Researcher: The target is a chalcone isomerase family protein from an unclassified Pseudoalteromonas, possibly a single domain: MFTRIFAATALLFTSFSSLASIDVVQRFIEQPKAVGETARMTYLFWDVYDATLYAPQGTYSEQQPFVLALRYLRDLDGKAIAERSIEEMQKQGFNDPELEKKWLQQMIAIFPDVSEDTTLYGVRNAAGYTEFYQGSNKIGEVQDPQFTRWFFNIWLGSKTSEPKLRAEILGLGSK

The starting design is a 65-residue minibinder: MKSILKFALFIMSPKGKTPREIYEELSKLYDYLKKKYEESGGNDEELREALKEVRYMMEIVKKLI

The two are predicted to dock like this:
Amino acid sequence: MFTRIFAATALLFTSFSSLASIDVVQRFIEQPKAVGETARMTYLFWDVYDATLYAPQGTYSEQQPFVLALRYLRDLDGKAIAERSIEEMQKQGFNDPELEKKWLQQMIAIFPDVSEDTTLYGVRNAAGYTEFYQGSNKIGEVQDPQFTRWFFNIWLGSKTSEPKLRAEILGLGSK
Amino acid sequence: MKSILKFALFIMSPKGKTPREIYEELSKLYDYLKKKYEESGGNDEELREALKEVRYMMEIVKKLI
Repeated sequence: MFTRIFAATALLFTSFSSLASIDVVQRFIEQPKAVGETARMTYLFWDVYDATLYAPQGTYSEQQPFVLALRYLRDLDGKAIAERSIEEMQKQGFNDPELEKKWLQQMIAIFPDVSEDTTLYGVRNAAGYTEFYQGSNKIGEVQDPQFTRWFFNIWLGSKTSEPKLRAEILGLGSK
Repeated sequence: MKSILKFALFIMSPKGKTPREIYEELSKLYDYLKKKYEESGGNDEELREALKEVRYMMEIVKKLI
């Protein structure tokens, strides 16, 4: 009788719904914690995605692994996401036509169409490269530290087009 | 194209949507921008040009319905 109750309770406490997205984070980050808050990207009247940045002990550094999780709140075209990523890099001063073409082609090949509740993970790995996950599945990698810096600076760079979003992701608010 | 509309069109993501669905979202965008333009006292040139462009796109898409 006690064994059945304990086994049933253990199964309920090991429910996978709250841990599935953390698996990717725990794969890359020792003692992962959110750096700031889950931040909502809103444009005009649209809610676009929720963003959360995970880092070792909740401390963001460009020199250490981290994971940016984006949970989409509406349908977006994967090719358009890739094209928009290049534009956001350019707004911060990126100006290299050969790398632009290369990175655009790589992102188009990697990025899926997303829908409401799709979660994409961008991982800065130990080598300084970017790995992409859709849920728990790896969907691609860009082995270029320059890509890693320009790509994640879309959200995390001081010249981001979305400084309020950045502040929430990084926990730079009114604490 | 104005930066407001460029990002708005990205967010609308027309791929795989019917002309009616696109028209309805453009109509919501038009109403939103018109409200913002009126709140500016009719002085925001960027919003005025965006409204003209959205109206033009709505006319084109409506022909496909």

How does it sit?

Modeller: The binder's first helix lies against the target's Tyr43, Trp46 and Arg84. The following loop reaches the target's Asp77 and Asp113, and the second helix covers the target's Leu44, Phe45 and Trp46. All structures and binding effects here are predictions and may be mistaken.

Researcher: The first step mutates the binder's Phe10 to Asp. This first-helix ring rests against the target's Ala80, Ile81 and Arg84.

Modeller: The variant outperforms the start by a wide margin in silico and becomes the baseline. Asp10 keeps only Ala80, while the binder's Ile4, Ile11 and Pro14 gain contacts and others are lost. Removing the ring may let the helix settle differently, though the contacts don't explain so large a gain.

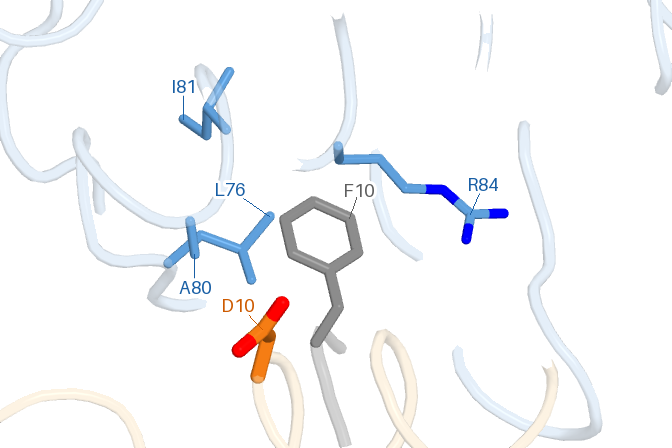
Phe10 to Asp, with the old side chain gray, the new one orange, and the target's Leu76, Ala80, Ile81 and Arg84 blue. Throughout, dashed lines are the polar contacts of just the one model drawn; a bond that most other predictions lack is treated as absent in the text.

Researcher: What about Ser3 to Gly, Lys28 to Val, Leu29 to Val and Tyr32 to Trp? Ser3 grazes the target's Tyr43 and Arg84; the others surround its Phe45.

Modeller: That underperforms badly in silico, with no reliable placement. Valine and glycine suit helices poorly, and the Phe45 cover is reshaped, but no single mutation can be blamed.

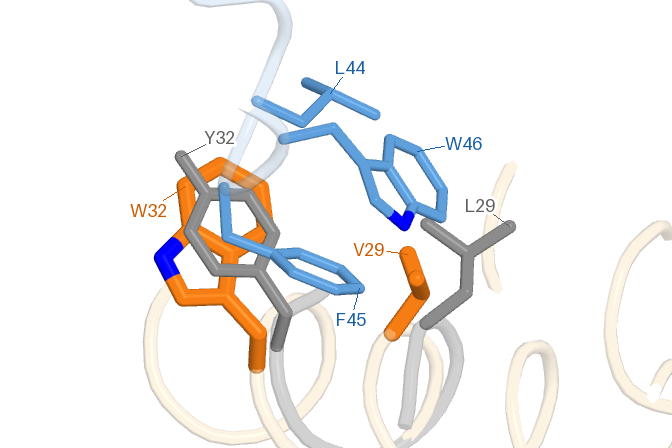
Leu29 to Val and Tyr32 to Trp, laid onto the baseline pose near the target's Leu44, Phe45 and Trp46.

Researcher: And Phe7 to Leu, Asp10 to Asn, Glu25 to Arg and Tyr32 to Arg? On the target, Phe7 touches Tyr43, Leu76 and Arg84, Asp10 touches Ala80, Glu25 hydrogen-bonds to Trp46, and Tyr32 meets Leu44 and Phe45.

Modeller: In silico it heavily underperforms the baseline, and its position is uncertain. Losing two aromatic rings while adding positive charge could both contribute.

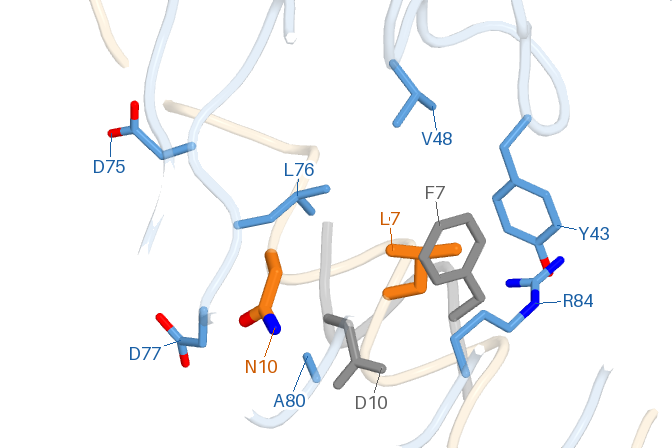
Phe7 to Leu and Asp10 to Asn, near the target's Tyr43, Leu76, Ala80 and Arg84.

Researcher: Suppose the only mutation is Phe7 to Glu, replacing the ring against the target's Tyr43, Leu76 and Arg84.

Modeller: It underperforms in silico. Glu7 hydrogen-bonds to the target's Tyr43 and pairs with Lys91, but leaves Leu76 and Arg84, and the binder's Ile4 loses its backbone bond to Tyr43. A charge probably suits this largely nonpolar patch poorly.

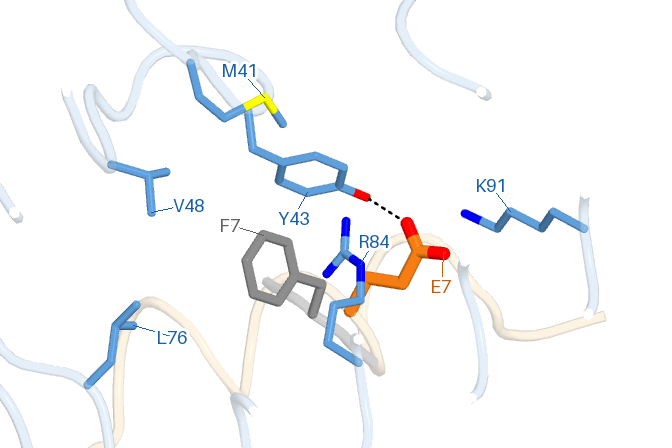
Phe7 to Glu among the target's Tyr43, Leu76, Arg84 and Lys91.

Researcher: Take Lys6 to Met, Ile11 to Met, Met12 to Trp and Pro14 to Ser. On the target, Lys6 pairs with Glu83, Ile11 touches Tyr43, Trp46 and Arg74, Met12 touches Trp46, and Pro14 meets Asp75.

Modeller: The set underperforms severely in silico, without a dependable pose. Crowding at Trp46 or a looser loop might contribute, but the effects can't be separated.

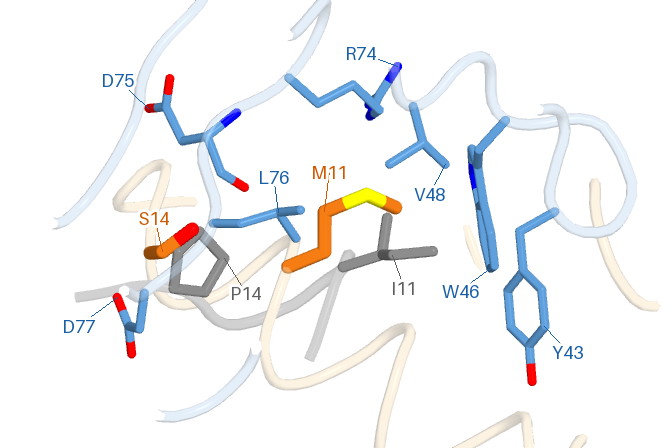
Ile11 to Met and Pro14 to Ser, near the target's Tyr43, Trp46, Arg74 and Asp75.

Researcher: How about Lys2 to Ser, Phe7 to Tyr, Thr18 to Ser and Arg20 to Glu? Only Phe7 has lasting contacts, with the target's Tyr43, Leu76 and Arg84.

Modeller: This step underperforms in silico. Tyr7 loses Leu76, and the binder's Pro14 and Lys15 each lose a contact. The added hydroxyl may fit poorly, although the other mutations could matter too.

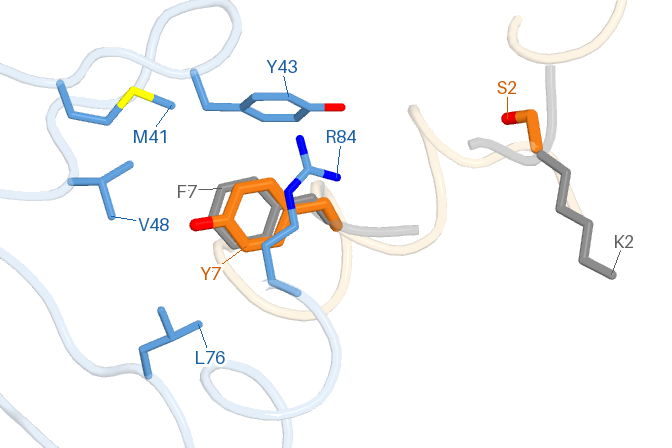
Phe7 to Tyr and Lys2 to Ser, with the target's Tyr43, Leu76 and Arg84.

Researcher: What of Pro14 to Lys? That loop proline sits against the target's Asp75.

Modeller: In silico, the baseline outperforms it. Lys14 lands near the target's positive Arg74, and the binder's Lys15 loses its salt bridges to Asp77 and Asp113. Repulsion and lost rigidity plausibly unsettle the loop.

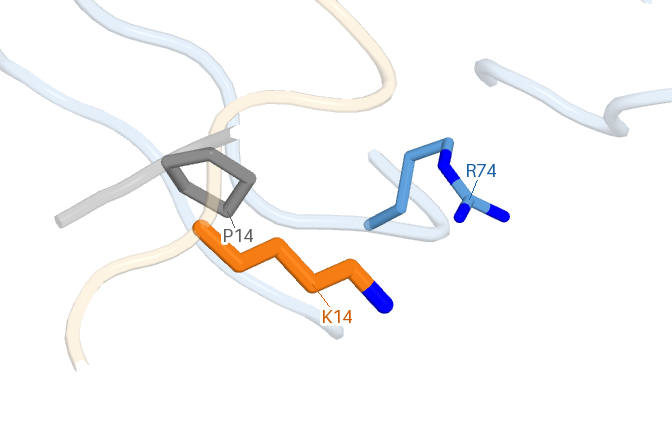
Pro14 to Lys beside the target's Arg74, with the old binder laid onto the new pose.

Researcher: Consider Phe7 to Leu, Met12 to Ala, Glu25 to Lys and Lys28 to Arg. Phe7 lies on the target's Tyr43, Leu76 and Arg84, Met12 and Glu25 meet its Trp46, and Lys28 its Phe45.

Modeller: Together they underperform sharply in silico, and no convincing complex emerges. Disturbing two partners of Trp46 at once is one possible cause.

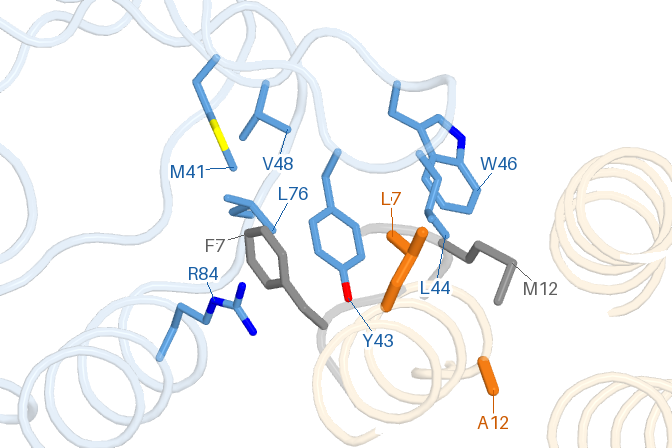
Phe7 to Leu and Met12 to Ala, laid onto the baseline pose near the target's Tyr43, Trp46 and Leu76.

Researcher: And Lys15 to His, Glu25 to Pro, Lys28 to Gln and Tyr32 to Ile? Lys15 pairs with the target's Asp77 and Asp113, while the rest line its Leu44, Phe45 and Trp46.

Modeller: The variant greatly underperforms in silico and can't be placed reliably. Histidine is mostly uncharged, and proline could break the second helix; neither is tested alone.

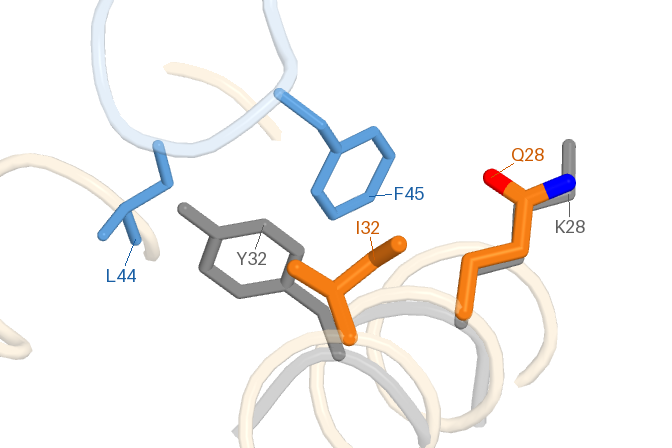
Tyr32 to Ile and Lys28 to Gln, by the target's Leu44 and Phe45.

Researcher: What happens with Tyr56 to Met, in the third helix, which has no lasting target contact?

Modeller: It matches the baseline in silico and isn't kept. Met56 also stays clear of the target, which likely explains the tie.

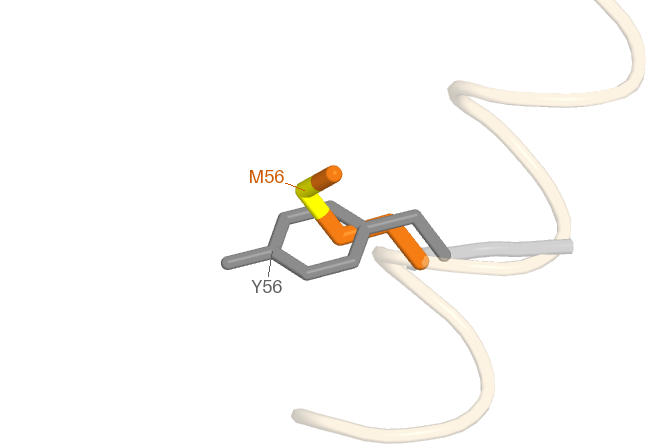
Tyr56 to Met, with no target residue close enough to draw.

Researcher: Take Phe7 to Leu, Ala8 to Glu, Pro14 to Tyr and Lys15 to Arg. On the target, Phe7 meets Tyr43, Leu76 and Arg84, Ala8 meets Trp46, Pro14 Asp75, and Lys15 Asp77 and Asp113.

Modeller: That underperforms by a long way in silico, leaving the pose unresolved. A charge pressed against Trp46 or the remodelled loop could be responsible.

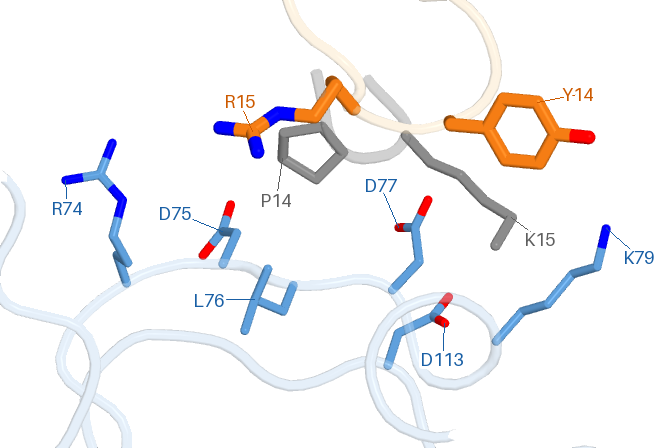
Lys15 to Arg and Pro14 to Tyr, laid onto the baseline pose near the target's Asp75, Asp77 and Asp113.

Researcher: And Lys6 to Arg, where the lysine forms a salt bridge with the target's Glu83?

Modeller: The two are level in silico, so Lys6 stays. Arg6 pairs with the target's Glu87 instead, apparently an even trade.

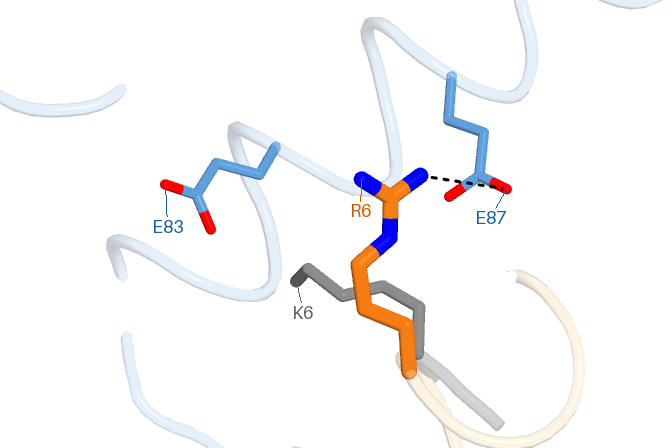
Lys6 to Arg near the target's Glu83 and Glu87.

Researcher: What about Asp10 to Glu, lengthening the side chain on the target's Ala80?

Modeller: In silico it ties, and the baseline stands. Glu10 keeps Ala80 but approaches the target's negative Glu83, which may offset glutamate's better fit in helices.

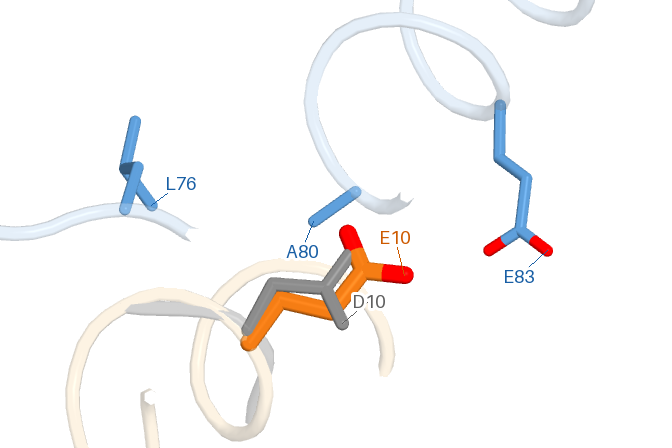
Asp10 to Glu beside the target's Leu76, Ala80 and Glu83.

Researcher: Suppose we take Leu29 to Thr. The leucine lies against the target's Phe45 and Trp46.

Modeller: This single mutation underperforms drastically in silico, with no trustworthy pose. Threonine is shorter, more polar and less suited to helices, so it probably fails to cover the two rings. The set containing Val29 fared similarly.

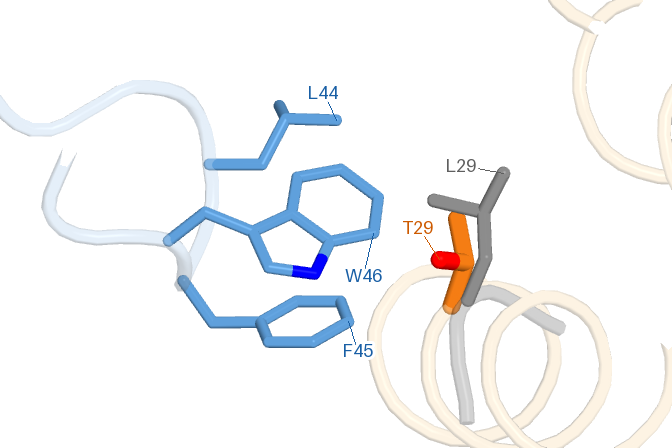
Leu29 to Thr, laid onto the baseline pose by the target's Leu44, Phe45 and Trp46.

Researcher: How about Ser3 to Pro, Asp10 to Glu, Ile11 to Leu and Met12 to Ile? On the target, Ser3 brushes Tyr43 and Arg84, Asp10 touches Ala80, Ile11 meets Tyr43, Trp46 and Arg74, and Met12 meets Trp46.

Modeller: The combination outperforms the baseline in silico and replaces it. Leu11 adds the target's Val48 and a backbone hydrogen bond to Arg74. Ile12 keeps Trp46, Pro3 skims Tyr43, and Glu10 stays on Ala80 near two acidic residues. The binder's Phe7 also reaches Val48, and its Lys17 pairs with Asp75. Snugger packing may explain the gain, but no one mutation earns the credit.

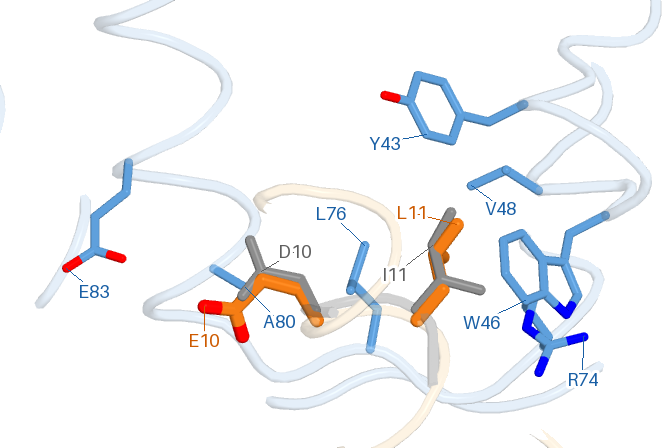
Ile11 to Leu and Asp10 to Glu, with the target's Tyr43, Trp46, Val48, Arg74 and Ala80.

Researcher: On this baseline, Lys6 touches and pairs with the target's Glu87. What does Lys6 to Arg do here?

Modeller: It performs about equally in silico and isn't adopted. Arg6 keeps the salt bridge, suggesting either positive side chain serves.

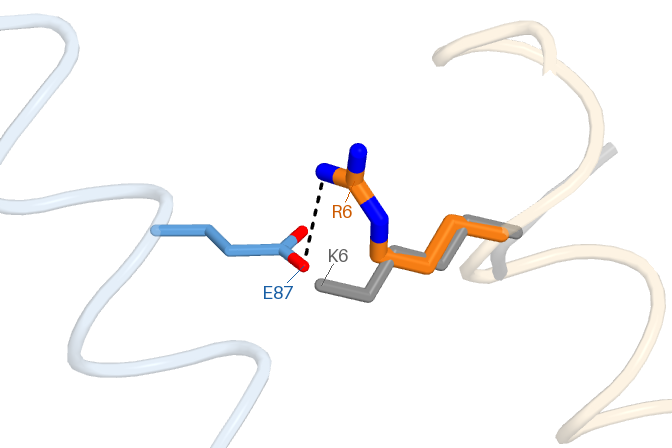
Lys6 to Arg beside the target's Glu87.

Researcher: And Glu25 to Gln, at the hydrogen bond to the target's Trp46?

Modeller: There is no real change in silico, so Glu25 remains. Gln25 keeps that bond, although the binder's Leu11 loses its bond to Arg74. The negative charge seems dispensable.

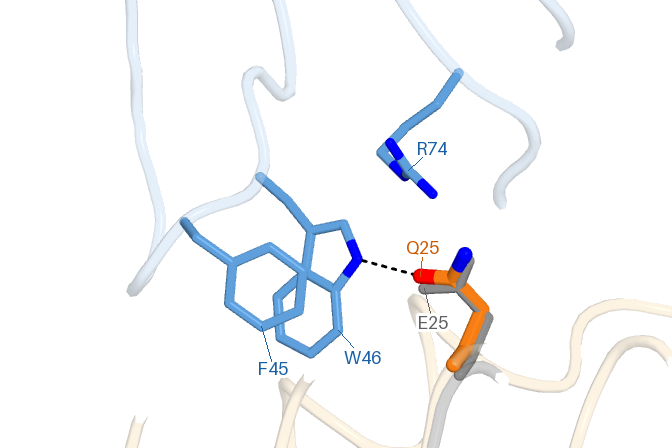
Glu25 to Gln near the target's Phe45, Trp46 and Arg74.

Researcher: What about Phe7 to Pro? The ring now touches the target's Tyr43, Val48, Leu76 and Arg84.

Modeller: It holds even in silico and isn't carried forward. Pro7 keeps Tyr43 and Arg84, the binder's Leu11 and Pro14 take over Leu76, and Glu10 pairs with Arg84. Neighbours apparently compensate for a smaller nonpolar residue.

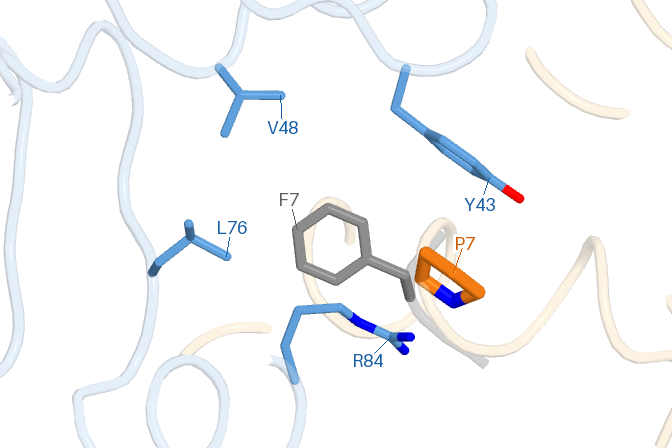
Phe7 to Pro among the target's Tyr43, Val48, Leu76 and Arg84.

Researcher: Which design is best overall?

Modeller: The one carrying Pro3, Glu10, Leu11 and Ile12, which far outperforms the start in silico and has a confidently predicted interface: MKPILKFALELISPKGKTPREIYEELSKLYDYLKKKYEESGGNDEELREALKEVRYMMEIVKKLI

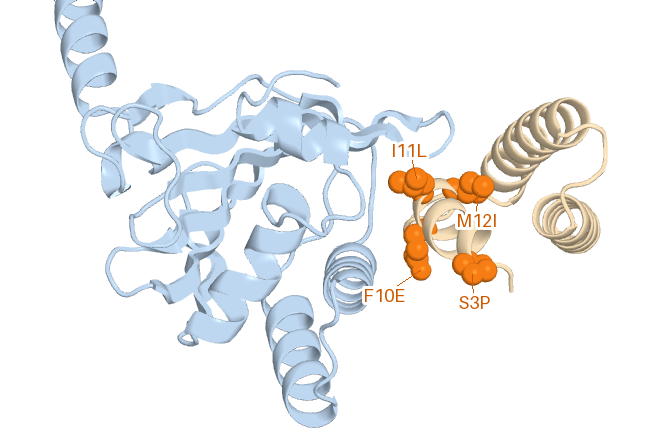
The final complex, with the target pale blue, the binder pale orange, and side chains that differ from the start as orange spheres.

Researcher: So what does this target want from a binder?

Modeller: The predictions favor nonpolar cover for the target's Tyr43, Leu44, Phe45, Trp46 and Val48. The binder's Leu29 has the clearest support, while Ala8, Leu11, Ile12 and Tyr32 contribute contacts but are never changed alone. Position 7 accepts Phe or Pro, and position 10 does better with Asp or Glu than Phe.

Around that core, they favor Lys or Arg at binder position 6 facing the target's Glu83 or Glu87, Pro14 with Lys15 facing its Asp77 and Asp113, and Glu or Gln at 25 to hydrogen-bond to its Trp46. They argue against an acid at 7, lysine at 14 beside the target's Arg74, and a short polar side chain at 29.